# Binder design against an archaeal phospholipid:diacylglycerol acyltransferase

The target was a phospholipid:diacylglycerol acyltransferase protein from Archaea, possibly a single domain of it.

Target sequence: MANITIKEVSEKNIPIILGLLYELGRPKPQNDSDVDSFRKLVKKYIIDSDKKIHVAMLDDTKIVGMVSMMFLSRLNRDTSEMYIPELVVLEKYHCQGIGKKLVNSCISLAKENHCHRIRLESGNQRKESHQFYKHLGFEQSALSFTMNLD

Starting minibinder sequence: GRSRIYFPELRDPDGRTYYSLEVVLDGGRATLTATYTDPDDTEVQVEDVPESDLALYIRFYLSNFRSLR

A model of the two together, with the target as the first chain:
């Protein structure tokens, strides 16, 4: 039985985070400058007091998943909300409850920070992800609108 | 065959913190083992990647080792 523990990310984990984001479908870095830029972006995320990254550890040595979080403030409440932009579990470890453990760690942290809600977006075509979140207690509550500025 | 590549350790200027990367190639897969030694502690991280992506993953580690100083 695999031992999965959830931990807060460290800077030593950045190479593995970059790999997970690549597996999620981020564009492949094309040179050392791109690699440095992505590394700096992850480090900036880690040290930001309004952001968190949790990792799922297999047997304390192998990171097999991650979840990122942002704490956002809006002008109409004195409490924040948590936004989850990325949740990744390596494909060969799917269906082992790892995603649920990662999201549960987000829920715990949001409660500790007195957030009034957790929010995320899942693409229209990702029907398995939609069912996963619904089973965890999320509601489909709004449409997301995107304008490409490239 | 199995092949092993060891990257020389990068040392902190104080000489007490250092990092290394070992790569084992076997059957189109690569196992990367990163070792981080801090004055009183040693941490090991392991990942498996396709050989076709190995150069990219090595760049991730080497870039990060330089930044940890």
């Amino acid at each position: 039985m695999a031992n999965i523990t959830i931990k807060e990310v460290s800077e030593k984990n950045i190479p593995i985070i970059l790999g997970l984001l690549y597996e999620l479908g981020r564009p492949k870095p094309q040179n050392d400058s791109d690699v440095d830029s992505f590394r700096k972006l992850v480090k900036k995320y880690i040290i930001d007091s309004d952001k968190k990254i949790h990792v799922a550890m297999l047997d304390d040595t192998k990171i097999v998943g991650m979840v990122s979080m942002m704490f956002l403030s809006r002008l109409n409440r004195d409490t924040s909300e948590m936004y989850i932009p990325e949740l990744v579990v390596l494909e060969k470890y799917h269906c082992q409850g790892i995603g649920k453990k990662l999201v549960n760690s987000c829920i715990s942290l949001a409660k500790e920070n007195h957030c009034h809600r957790i929010r995320l977006e899942s693409g229209n075509q990702r029907k398995e992800s939609h069912q996963f979140y619904k089973h965890l207690g999320f509601e489909q509550s709004a449409l997301s609108f995107t304008m490409n500025l490239d | 065959g199995r092949s092993r590549i060891y990257f020389p350790e990068l040392r902190d200027p104080d000489g007490r913190t250092y990092y290394s990367l070992e790569v084992v190639l076997d059957g189109g897969r690569a196992t990367l083992t990163a070792t981080y030694t801090d004055p009183d502690d040693t941490e090991v991280q392991v990942e498996d990647v396709p050989e076709s992506d190995l150069a990219l993953y090595i760049r991730f580690y080497l870039s990060n080792f330089r930044s940890l100083r």

Every structure and outcome described here reflects a computer prediction of the interface, and none was measured in a laboratory.

## The binder's strands and the middle of its helix

Trial 1 made three swaps in the binder: tyrosine 36 to glutamine, glutamine 45 to methionine and leucine 56 to methionine. Tyr36, on the third strand, lay against target Lys12 and hydrogen-bonded to its backbone. Gln45, on the fourth strand, hydrogen-bonded to target Asn13 and touched Ile16, while Leu56, on the helix, met target Tyr22, Lys28 and Pro29. The variant was predicted to bind far worse than the start, and it could not be placed reliably on the target. Lost hydrogen bonds may have contributed, but no single swap could be blamed.

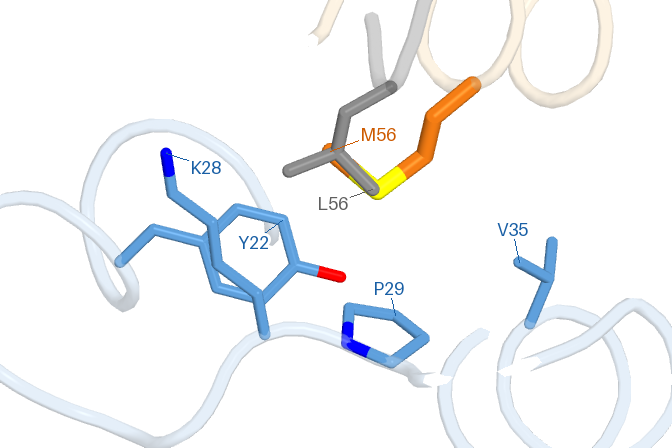
Binder leucine 56 (gray) to methionine (orange), with target Tyr22, Lys28, Pro29 and Val35 in blue. Here and below, any dashes link polar atoms that lie close in one sampled model; the discussion ignores those that don't recur across predictions.

Trial 2 changed glutamate 47 to serine and phenylalanine 60 to leucine. Glu47, on the fourth strand, only grazed target Ile16, whereas Phe60 reached from the helix to target Pro15, Leu18, Gly19, Pro29 and Val35. The pair was computed to be strongly unfavorable, leaving no trustworthy binding geometry. Shrinking a ring in such a hydrophobic patch was a plausible cause.

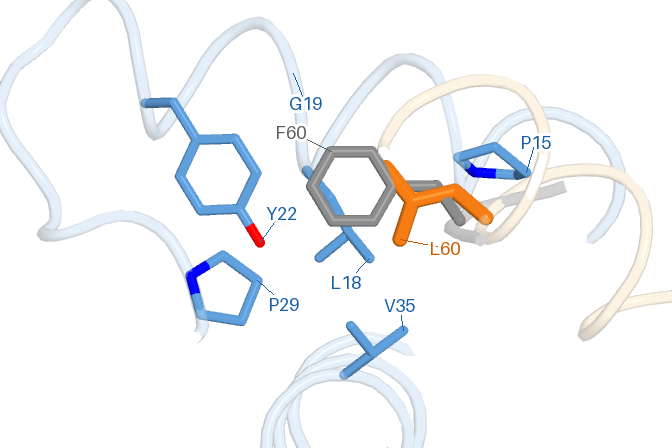
Phenylalanine 60 to leucine, among target Pro15, Leu18, Gly19, Tyr22, Pro29 and Val35.

Trial 3 swapped only leucine 56 to phenylalanine, where the helix met target Tyr22, Lys28 and Pro29. This was predicted to destabilize the complex severely, and the binder's placement became uncertain. The larger, stiffer side chain may have been hard to accommodate in this design.

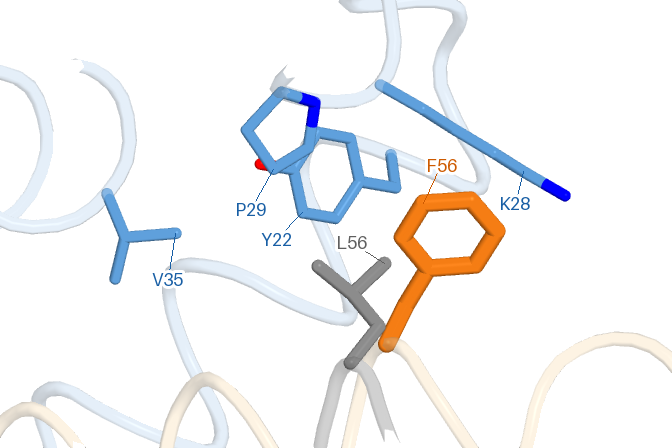
Leucine 56 to phenylalanine, beside target Tyr22, Lys28, Pro29 and Val35.

Trial 4 changed phenylalanine 60 to leucine alone, replacing the ring that sat among target Pro15, Leu18 and Val35. Predicted binding was far worse, with no dependable arrangement of the two chains. This swap was thus enough to undermine the starting design, perhaps because leucine covered less nonpolar surface.

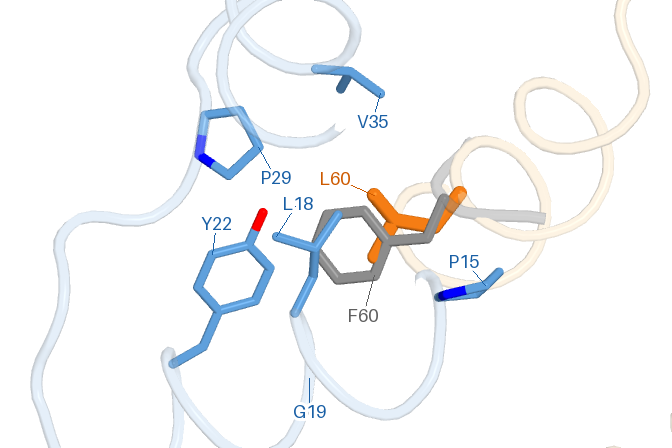
Phenylalanine 60 to leucine, with nearby target residues including Pro15, Leu18 and Val35.

Trial 5 took the neighboring tyrosine 61 to alanine. Its ring had rested on target Pro15. The swap was computed to be highly unfavorable, and no clear binding mode emerged. Aromatic rings often stack well against proline, and a methyl group probably could not replace that contact.

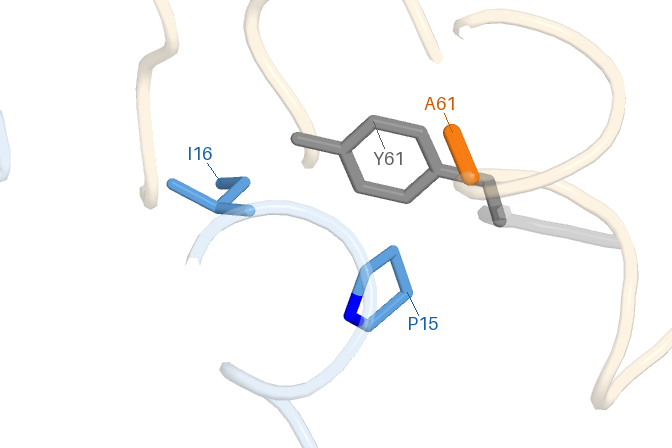
Tyrosine 61 to alanine, next to target Pro15 and Ile16.

Trial 6 combined tyrosine 36 to arginine with glutamate 47 to aspartate. Tyr36 had engaged target Lys12, and Glu47 had brushed target Ile16. The variant was predicted to bind much worse and had no well-defined position, so the start remained the working design. Arginine near a lysine may have been repelled, although the two swaps were not separated.

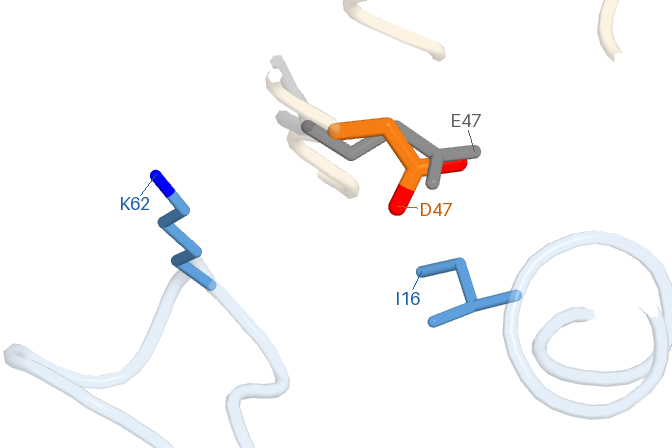
Glutamate 47 to aspartate, near target Ile16 and Lys62.

Trial 7 paired glutamine 45 to phenylalanine with phenylalanine 60 to leucine. Gln45 had contacted target Asn13 and Ile16, and Phe60 had occupied the hydrophobic patch around target Pro15. Together the swaps were predicted to stabilize the complex, and both entered the working design.

Phe45 now lay against target Met57, Leu60 touched target Pro15 and Val35, and binder Asp53 gained a salt bridge to target Lys28. Since Leu60 alone had been strongly unfavorable, Phe45 made the difference, possibly by giving the strand a hydrophobic anchor. Whether leucine was better than phenylalanine at position 60 once that anchor existed was not tested.

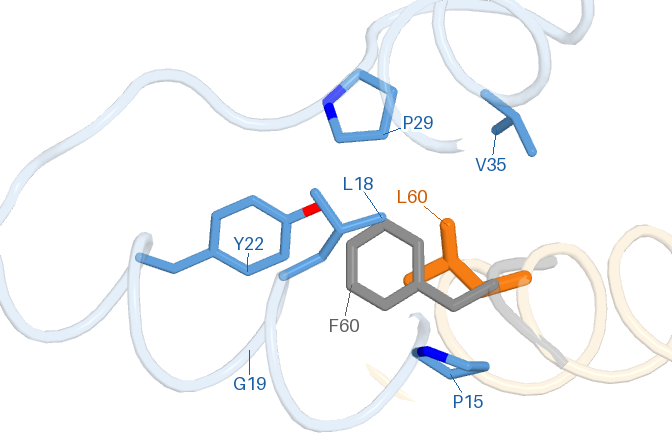
Phenylalanine 60 to leucine, facing target Pro15, Leu18, Gly19, Tyr22, Pro29 and Val35.

Trial 8 changed valine 44 to glycine and tyrosine 61 to valine. Val44, on the fourth strand, made only glancing contact with target Asp60 and Thr61, and Tyr61 still rested on target Pro15. The result was computed to be far less favorable than the working design, with no reliable docking. Glycine could have loosened the strand, while valine is a poor helix former and offered proline no ring.

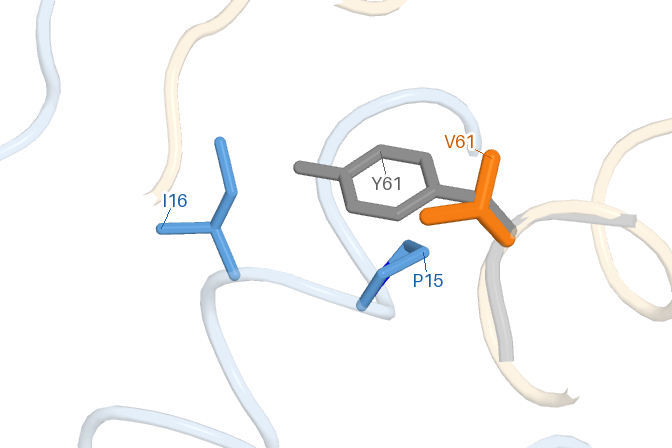
Tyrosine 61 to valine, beside target Pro15 and Ile16.

## The helix's C-terminal half and the fourth strand

Trial 9 swapped glutamate 43 to tryptophan, leucine 60 to threonine and leucine 68 to arginine. Glu43, on the fourth strand, formed a salt bridge with target Lys12. Leu60 touched target Pro15 and Val35, and Leu68, at the helix's end, met target Glu11 and Lys12. The combination was predicted to destabilize the complex greatly.

The binder shifted. Trp43 met target Asn13, Thr60 touched target Pro15 and Leu18 and hydrogen-bonded to Tyr22, and Arg68 found no lasting partner. Binder Asp38 now paired with target Lys12, but Phe45 moved from target Met57 to Ile16, and binder Glu47 approached the like-charged target Glu23. Binder Tyr36 and Val46 also lost their hydrogen bonds to the backbone of target Lys12 and Thr61, respectively. The new contacts apparently did not repay the disturbance to the strands.

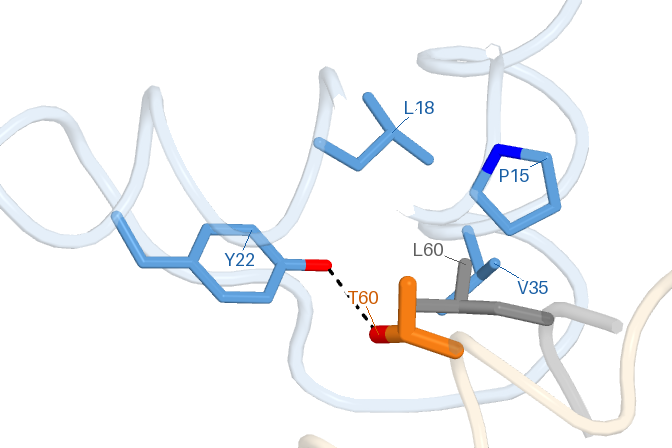
Leucine 60 to threonine, among target Pro15, Leu18, Tyr22 and Val35.

Trial 10 made three helix swaps: tyrosine 61 to histidine, serine 63 to valine and asparagine 64 to phenylalanine. Tyr61 touched target Pro15, and Ser63 hydrogen-bonded to target Arg39. Asn64 bonded to the backbone of target Glu11 and lay against Pro15 and Arg39. This variant was predicted to bind better and became the working design.

His61 touched target Pro15 and Ile16, Val63 met target Asp32, Val35 and Asp36, and Phe64 settled among target Lys12, Ile14, Pro15 and Arg39. On the strand, Phe45 added contact with target Asn13, and Val46 with target Thr61 and Lys62. Binder Tyr36 and Ser67 lost their hydrogen bonds to the target, and Leu68 left target Glu11. Broader nonpolar packing probably outweighed these losses, though the credit belonged to the three swaps jointly.

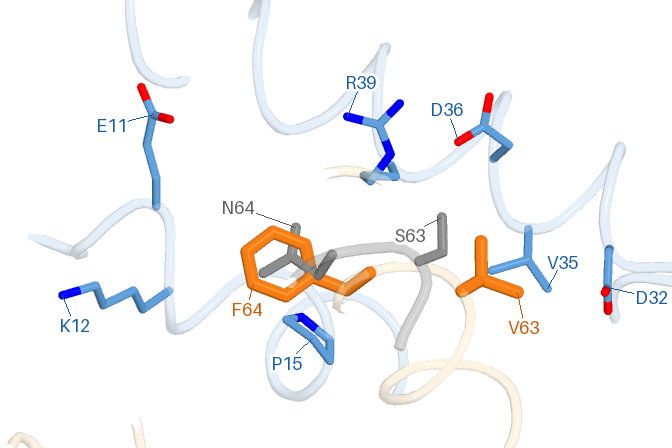
Asparagine 64 to phenylalanine and serine 63 to valine, with target Glu11, Lys12, Pro15, Asp32, Val35, Asp36 and Arg39.

Trial 11 changed phenylalanine 45 to threonine, arginine 59 to serine and histidine 61 to arginine. Phe45 had covered target Lys12, Asn13 and Met57. Arg59, on the helix, had formed a salt bridge with target Asp32 and touched Asn31 and Val35, while His61 had met target Pro15 and Ile16. The set was computed to be very unfavorable, and its contacts could not be assigned with confidence. Removing two rings and a salt bridge probably weakened strand and helix contacts at once.

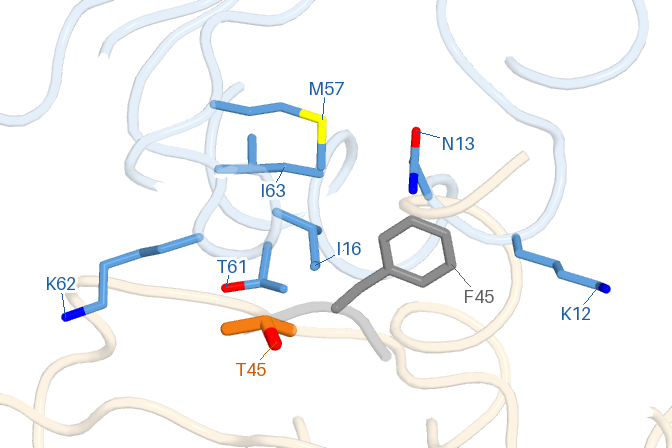
Phenylalanine 45 to threonine, overlaid on the earlier design's pose, near target residues including Lys12, Asn13 and Met57.

## Around target Tyr22, Ile16 and Asp32

Trial 12 applied leucine 56 to phenylalanine to the current working design, in which Leu56 still met target Tyr22, Lys28 and Pro29. Predicted binding was essentially unchanged, and leucine was kept. The ring touched the same residues, with no evident benefit from its extra bulk. The contrast with trial 3 suggested that tolerance for it depended on the rest of the binder.

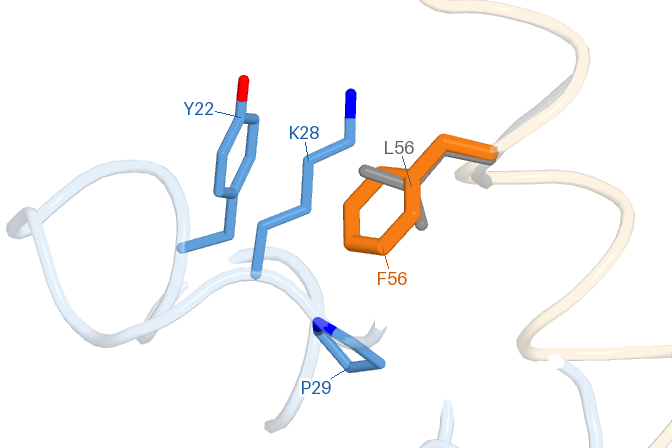
Leucine 56 to phenylalanine, against target Tyr22, Lys28 and Pro29.

Trial 13 swapped glutamate 47 to valine on the fourth strand, where Glu47 by now leaned on target Ile16. The swap was computed to be favorable and was carried forward. Val47 kept the same partner, while binder Arg29 gained contact with target Lys92 and binder Asp53 lost its salt bridge to target Lys28. Valine favors strands and is a more natural neighbor for isoleucine than a charged group, and either property could have helped.

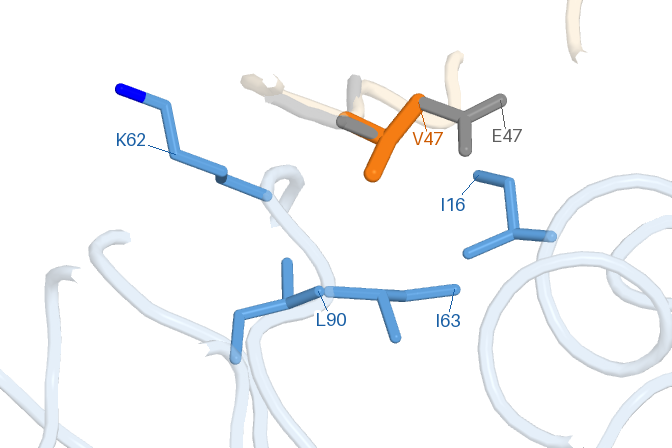
Glutamate 47 to valine, with target Ile16, Lys62, Ile63 and Leu90.

Trial 14 made the swap of leucine 56 to phenylalanine with Val47 present. The leucine's partners were still target Tyr22, Lys28 and Pro29. A large destabilization of the complex was predicted, and the binder had no settled placement. Only position 47 distinguished this variant from that of trial 12, and the contacts did not explain so different a response.

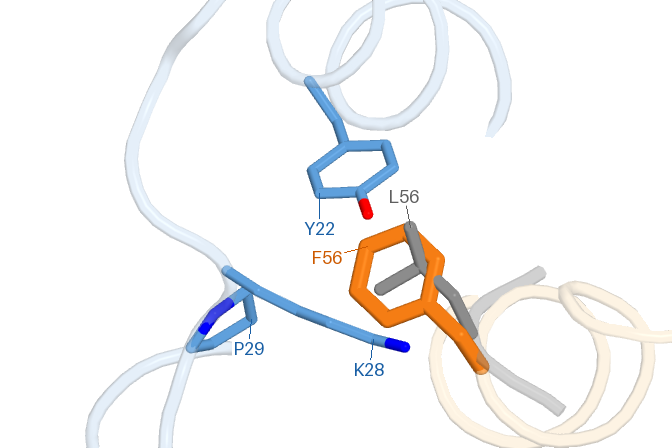
Leucine 56 to phenylalanine, alongside target Tyr22, Lys28 and Pro29.

Trial 15 combined glutamate 43 to arginine with leucine 60 to tyrosine. Glu43 had paired with target Lys12, and Leu60 now sat among target Pro15, Leu18, Tyr22 and Val35. The variant was predicted to bind far worse, with no credible bound structure. Reversing the charge may have turned attraction into repulsion, and tyrosine may have been too bulky or polar for the patch, but neither effect was isolated.

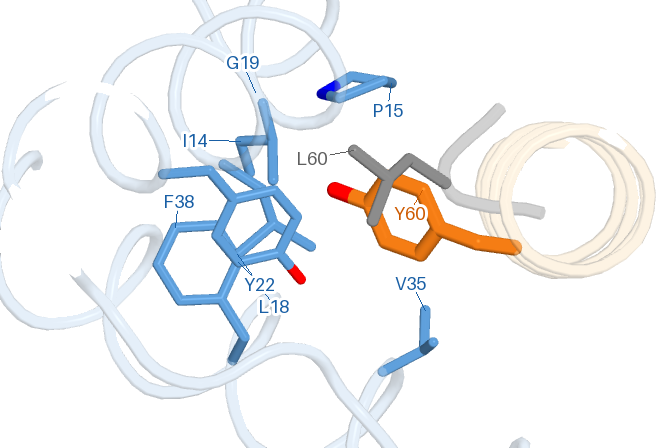
Leucine 60 to tyrosine, among target residues including Pro15, Leu18, Tyr22, Val35 and Phe38.

Trial 16 changed arginine 59 to glutamine. Arg59 had bridged to target Asp32 and touched Asn31 and Val35. The swap was computed to be about neutral, so the working design kept arginine. Gln59 hydrogen-bonded to target Asp32 and still touched Val35, suggesting that an uncharged polar partner could stand in for the salt bridge.

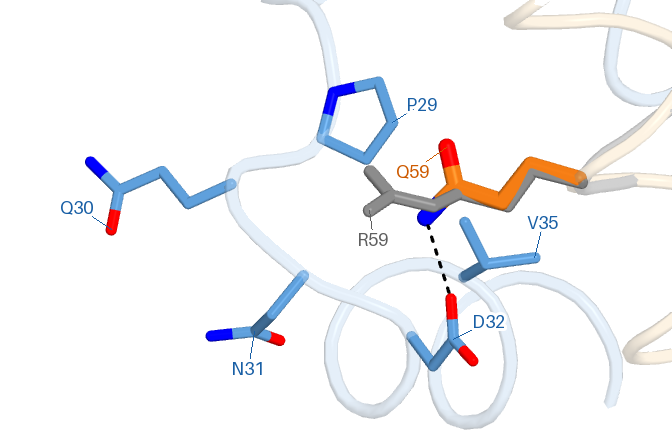
Arginine 59 to glutamine, near target Pro29, Gln30, Asn31, Asp32 and Val35.

## The whole interface

The best design overall came from trial 13. It differed from the start by Phe45, Val47, Leu60, His61, Val63 and Phe64, and it was predicted to bind far better, with a confidently modelled interface.

Final sequence: GRSRIYFPELRDPDGRTYYSLEVVLDGGRATLTATYTDPDDTEVFVVDVPESDLALYIRLHLVFFRSLR

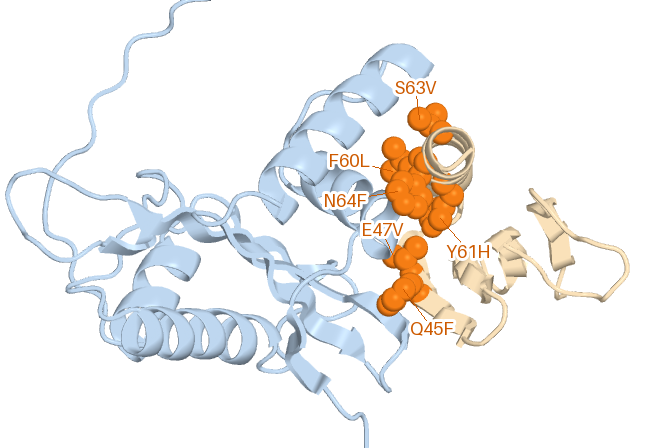
The final complex, with the target pale blue, the binder pale orange and side chains that differ from the start as orange spheres.

The predictions favored a binder that held this target with both a strand and a helix. Along the strand, they favored an aromatic residue at position 45 against target Met57 and a small hydrophobic one at 47 against target Ile16. Binder Val46 made backbone hydrogen bonds to target Thr61 and Ile63. Acidic residues flanked this stretch, with Glu43 pairing with target Lys12 and Asp48 with target Lys62 and Lys92.

Along the helix, the favored pattern was leucine at 56 beside target Tyr22, a hydrophobic residue at 60 and a ring at 61 against target Pro15. Leucine served at 60 only in designs carrying Phe45. Nonpolar Val63 and Phe64 were favored as a group with His61, while position 59 accepted either arginine or glutamine opposite target Asp32.

The predictions argued against alanine at 61 and against phenylalanine at 56, which was neutral at best. With less certainty, because these swaps came in combinations, they also disfavored replacing Tyr36 or Glu43, putting glycine in the fourth strand, and placing a hydroxyl-bearing side chain at 60.